# Mutating a helical minibinder against an ImmA/IrrE family metallo-endopeptidase

The target was an ImmA/IrrE family metallo-endopeptidase from Glutamicibacter, or possibly one domain of that protein.

Target sequence: MATTKLRTNLEQVAQRLGVRVRTAPTPGDLWGIYDKRYKLITIKPGLGRAQYRSTLAHELGHAYYGHTGHHPKTERLADKWAAGKLLNFDDVLHHAKGTIDTGDLAAQLEVMPWVLETYVRTLNAGQVVEMMNELTEIYA

The binder began as a 70-residue miniprotein with two helices facing the target.

Starting sequence: RRKKKRKKDERRRDKLEELIDLFLENMEDKLEEVEEDNEDDDEDDDEEAEEKTEELIEALDALRRLRERL

The site lay mostly on helices near the target's C-terminus. Val120, Leu123, Ala125, Val128, Val129 and Met132 formed a hydrophobic surface, with Arg121 at its edge. The site continued past Leu135, Thr136, Tyr139 and Ala140, and took in a loop carrying Ile100 and Asp101.

Each trial mutated the baseline, meaning the best design so far, and was compared with it. All structures and outcomes described here were computed, and none was measured.

## Trial 1: L63M

L63M, in the binder's second helix, gave a poorer predicted binder. Leu63 had rested against the target's Val128 and Met132, whereas the methionine variant could not be placed reliably on the target. Methionine is also hydrophobic, but it is unbranched and more flexible, so leucine's shape may have mattered.

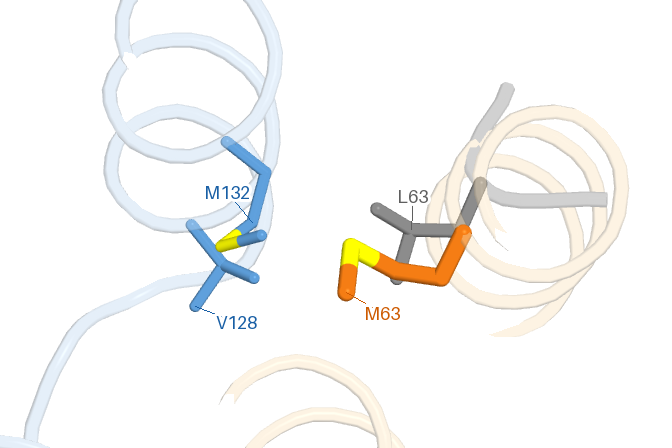
L63M near the target's Val128 and Met132, with the old side chain gray, the new one orange and target residues blue. Throughout, dashed lines are the polar contacts of just the one model drawn; the text counts only contacts that most of the models share.

## Trial 2: R12L and K30W

With R12L and K30W together in the first helix, predicted binding was much weaker. The binder's Arg12 had lain against the target's Tyr139, and its Lys30 had hydrogen-bonded to the backbone of the target's Arg121 and Leu123. The variant's position was uncertain. Tryptophan would struggle to reproduce the bonds of lysine's flexible, amine-tipped chain, but either mutation could have contributed.

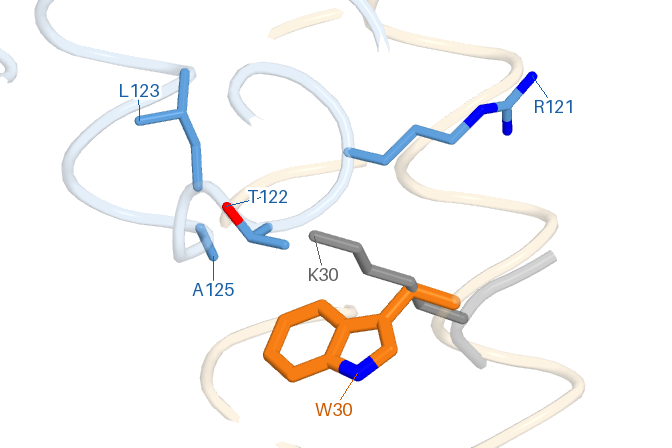
K30W, with the variant laid onto the earlier design's pose, beside the target's Arg121, Thr122, Leu123 and Ala125.

## Trial 3: M27Y

The modelled interface deteriorated with M27Y. Met27, in the binder's first helix, had contacted the target's small Ala125, and no dependable binding arrangement emerged with tyrosine. A rigid ring may have fitted poorly where methionine could bend to follow the surface.

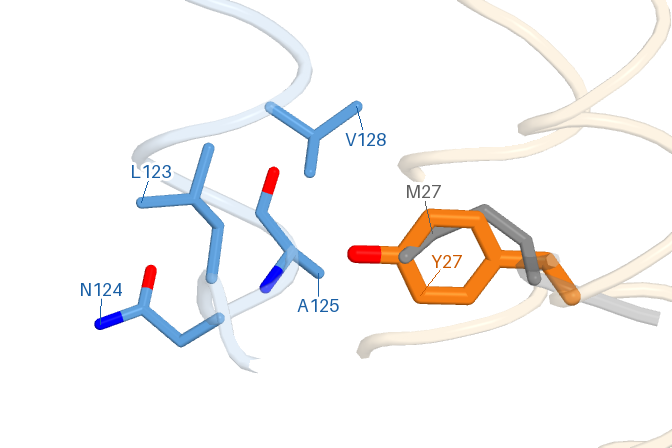
M27Y beside the target's Leu123, Asn124, Ala125 and Val128.

## Trial 4: A62R

A62R left predicted binding about the same. Arginine at this second-helix position touched the target's Val129, as alanine had, while the binder's Leu70 lost contact with the target's Ala140. Arginine can lay its hydrocarbon stem on a nonpolar group and keep its charge in water, which may explain the tolerance. The baseline kept alanine.

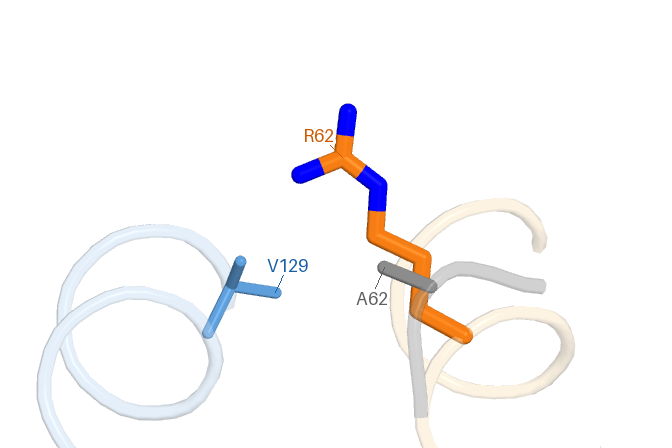
A62R next to the target's Val129.

## Trial 5: M27W

M27W made a much poorer predicted binder. The binder's Met27 had met the target at Ala125, but the tryptophan variant had no well-defined placement. Both aromatic replacements had fared badly, the larger one more so, which suggested limited room here.

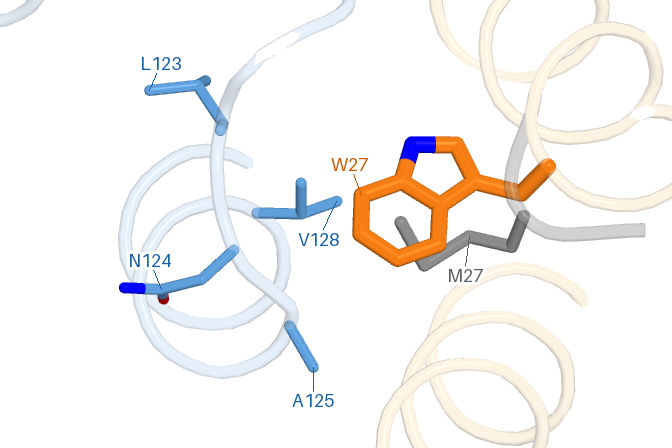
M27W beside the target's Leu123, Asn124, Ala125 and Val128.

## Trial 6: E55W

Predicted binding was weaker after E55W. Glu55, in the binder's second helix, had only grazed the target's Ala125, and the variant could not be positioned with confidence. So slight a contact did not explain the result, although a bulky ring might have crowded the rim of the interface.

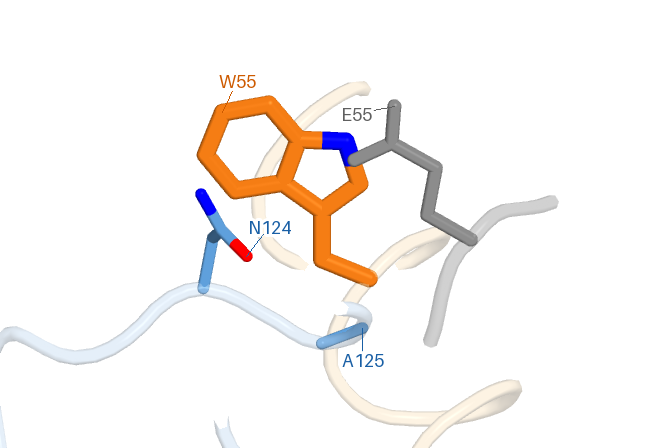
E55W near the target's Asn124 and Ala125.

## Trial 7: L56M

The modelled interface was essentially unchanged by L56M. The binder's Leu56 had brushed the target's Ala125, and methionine made no consistent contact with the target. The same swap had been costly at position 63, probably because that leucine was more closely engaged. The baseline kept Leu56.

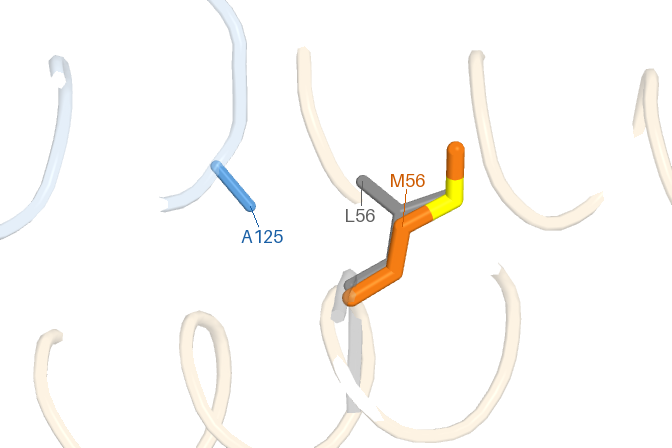
L56M near the target's Ala125.

## Trial 8: K30L and L56Q

Combining K30L and L56Q caused the modelled interface to deteriorate sharply. It was unclear how this variant would sit on the target. Leucine's side chain could not supply the hydrogen bonds that the binder's Lys30 had made to the target's Arg121 and Leu123 backbone. Glutamine also made position 56, near the target's Ala125, polar, and the two effects could not be separated.

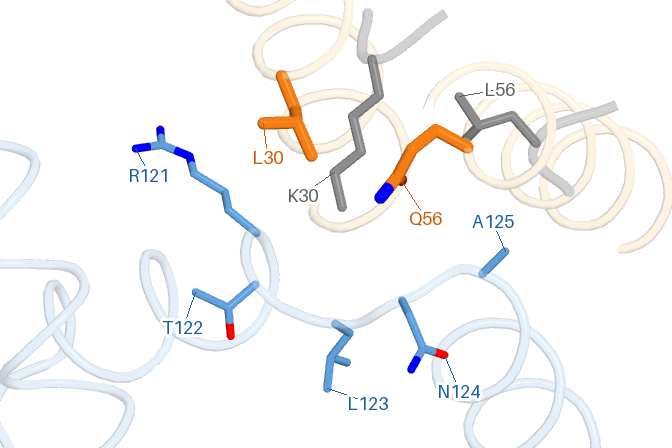
K30L and L56Q with the target's Arg121, Thr122, Leu123, Asn124 and Ala125.

## Trial 9: E55S and L70H

E55S with L70H produced a far poorer predicted binder. The binder's Glu55 had skimmed the target's Ala125, and its terminal Leu70 had leaned on Ala140. No reliable placement was found for the variant. Serine favors helices less than glutamate, and histidine is more polar than leucine, so either might have done harm.

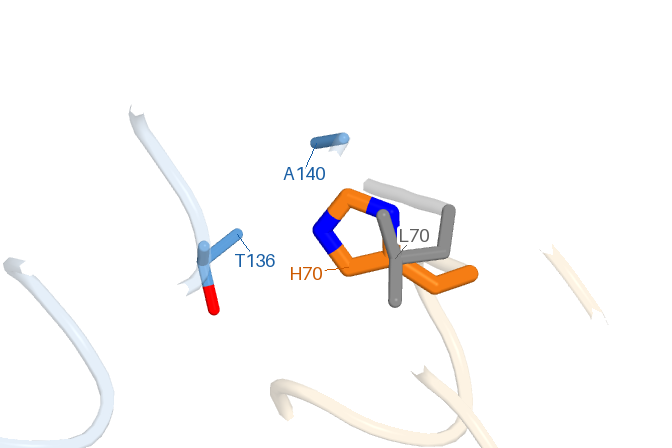
L70H near the target's Thr136 and Ala140.

## Trial 10: R12F

R12F made little difference to predicted binding. Phenylalanine kept the contact with the target's Tyr139 and added one with Ile100, while the binder's Leu16 exchanged the target's Ala140 for Met132. However, the binder's Lys30 lost its hydrogen bonds to the Arg121 and Leu123 backbone. Gains and losses may have cancelled, and the mutation was not kept.

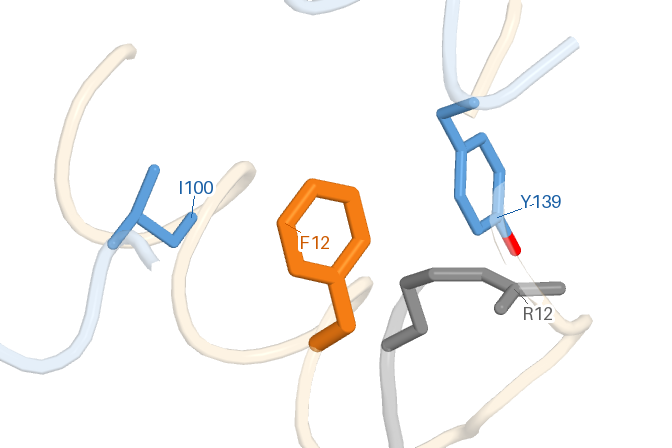
R12F with the target's Ile100 and Tyr139.

## Trial 11: L16I and L70T

The pair L16I and L70T weakened predicted binding. The binder's Leu16 had nestled among the target's Leu135, Thr136, Tyr139 and Ala140, and Leu70 had also reached Ala140. The variant's binding arrangement was unresolved. Both replacements branch close to the backbone, which could have altered the fit, but neither was tested alone.

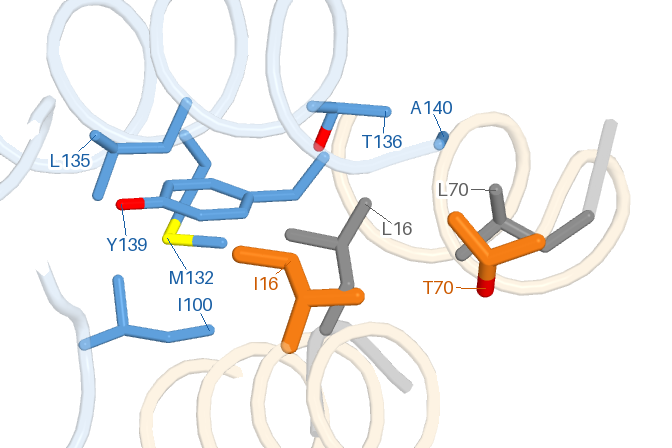
L16I and L70T with the target's Ile100, Met132, Leu135, Thr136, Tyr139 and Ala140.

## Trial 12: R12Q

R12Q gave a better predicted binder and became the baseline. Glutamine lay against the target's Tyr139 just as arginine had, so the contacts did not explain the gain. Removing the charge was probably not the whole reason, since uncharged phenylalanine had brought no benefit. A smaller, polar side chain may have suited this edge.

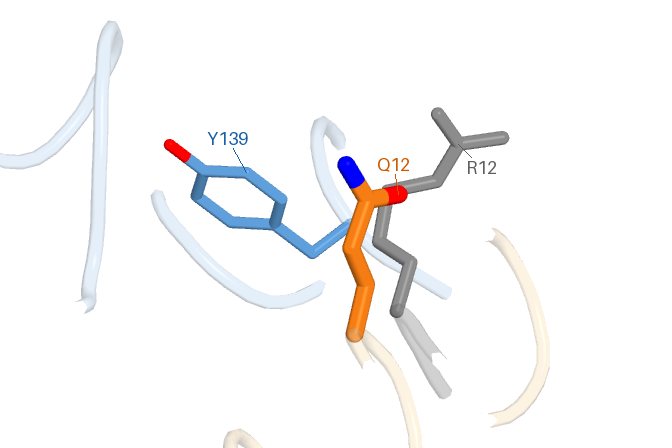
R12Q against the target's Tyr139.

## Trial 13: K15H

The modelled interface improved with K15H, which was carried forward. Lys15, in the binder's first helix, had touched the target's Ile100 and formed a salt bridge with Asp101. Histidine gave up the salt bridge but lay against both residues, and the binder's Leu16 gained a contact with Ile100. A close fit to this loop apparently outweighed an exposed charge pair.

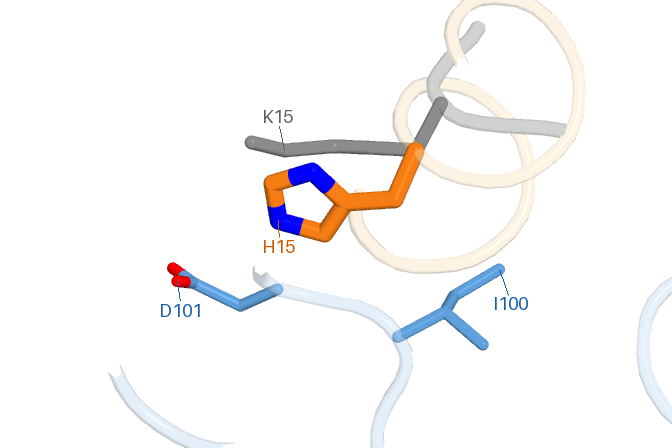
K15H with the target's Ile100 and Asp101.

## Trial 14: K30R and E33D

Predicted binding was stronger with K30R and E33D, and both joined the baseline. The binder's Arg30 preserved the hydrogen bonds to the target's Arg121 and Leu123 backbone, although Met27 lost a contact with the target's Val128. Neither residue at binder position 33 contacted the target consistently. Arginine's several hydrogen-bond donors suit backbone carbonyls, but this trial did not isolate its contribution.

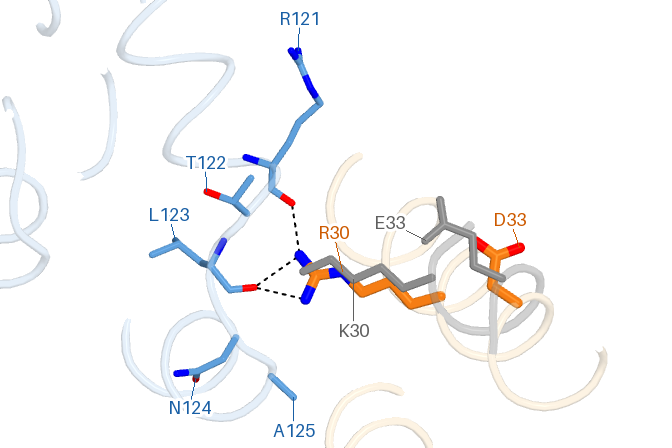
K30R and E33D with the target's Arg121, Thr122, Leu123, Asn124 and Ala125.

## Trial 15: L22A and R69P

L22A with R69P left predicted binding far weaker. The binder's Leu22 and Arg69 had only glancing contacts with the target's Val120 and Thr136, respectively, and neither replacement kept a lasting one. Elsewhere, the binder's Leu16 lost the target's Met132, and Phe23 lost Met131. Proline might have distorted the end of the second helix, or alanine might have removed support for neighboring side chains.

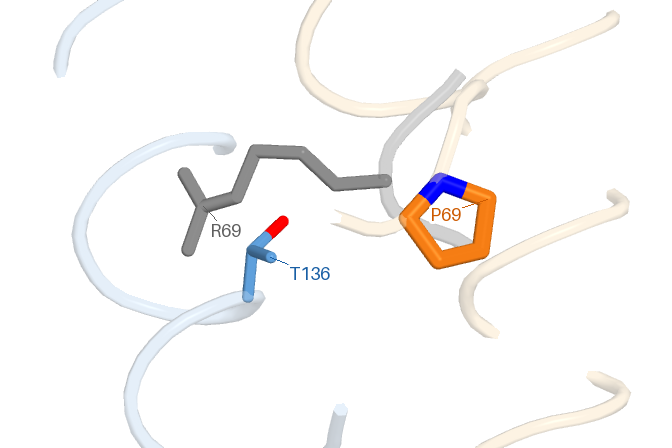
R69P near the target's Thr136.

## Trial 16: N26T and E35R

N26T and E35R together yielded a better predicted binder, and both were kept. The binder's Asn26 had hydrogen-bonded to the target's Arg121 in the starting design, but by this baseline it scarcely reached that residue, and the same was true of threonine. Position 35 had no persistent target contact before or after. The contacts left the gain unexplained, and neither mutation could be credited alone.

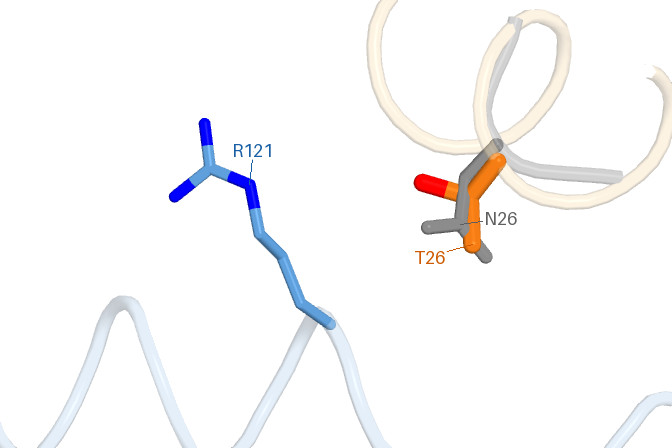
N26T beside the target's Arg121.

## Trial 17: L22V

With L22V, predicted binding stayed about level. The binder's Leu22 by now rested on the target's Arg121, and valine did too, while Leu16 lost its contact with the target's Ala140. A shorter hydrophobic side chain seemed sufficient here, but the baseline kept leucine.

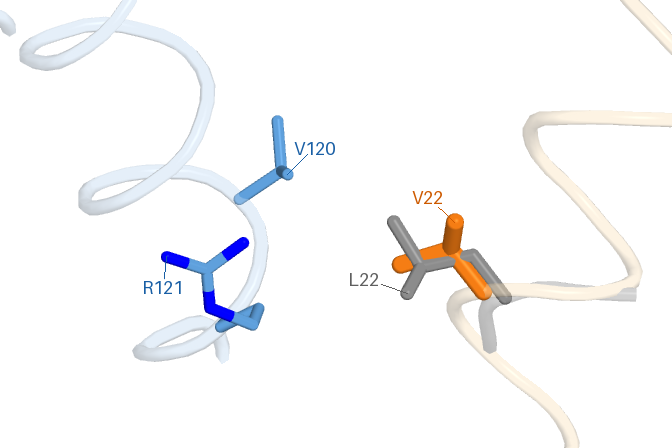
L22V with the target's Val120 and Arg121.

## The design with R12Q, K15H, N26T, K30R, E33D and E35R

The best design overall came from trial 16. It was a far better predicted binder than the starting design, and its interface was modelled with confidence.

Final sequence: RRKKKRKKDERQRDHLEELIDLFLETMEDRLEDVREDNEDDDEDDDEEAEEKTEELIEALDALRRLRERL

In this model, the binder's Gln12 hydrogen-bonded to the target's Thr99 and the backbone of Ile100, and His15 hydrogen-bonded to the target's Asp101. These bonds had not been evident when the mutations were introduced. The binder's central hydrophobic residues were all unchanged.

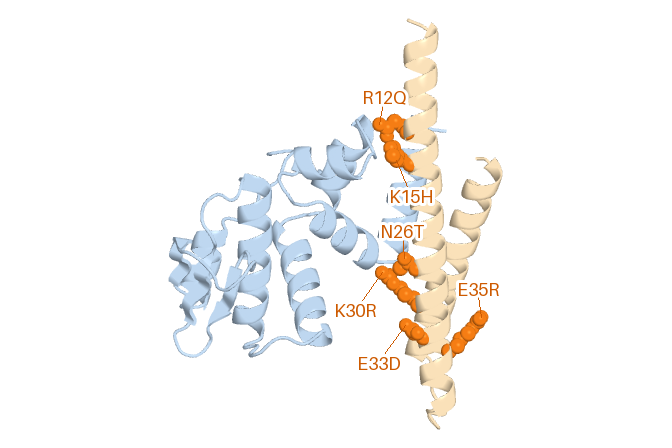
The final complex, with the target pale blue, the binder pale orange and side chains that differ from the start as orange spheres.

## What this target wants from a binder

The predictions favored a hydrophobic center around the target's Met132, covered by the binder's Leu16, Leu19, Ile20, Phe23, Leu63 and Leu66. Leu16 also reached toward the target's Tyr139, and Phe23 spanned Val120, Leu123, Val128 and Met131. Most of these positions were never varied, so their importance was inferred from contacts. Where tested singly, the models preferred leucine to methionine at position 63, and flexible methionine to aromatic rings at position 27.

At the edges, the predictions favored polar side chains: glutamine at 12 and histidine at 15 against the target's loop from Thr99 to Asp101, and a long, positively charged donor at 30 for the Arg121 and Leu123 backbone. Binder positions 22, 56 and 62 each tolerated a substitution without gain.

The predictions argued against bulky rings near the target's Ala125, at binder positions 27 and 55. Hydrophobic residues at 30, proline at 69 and replacements for Leu16 or Leu70 also warranted caution, although these were tested only alongside a second mutation.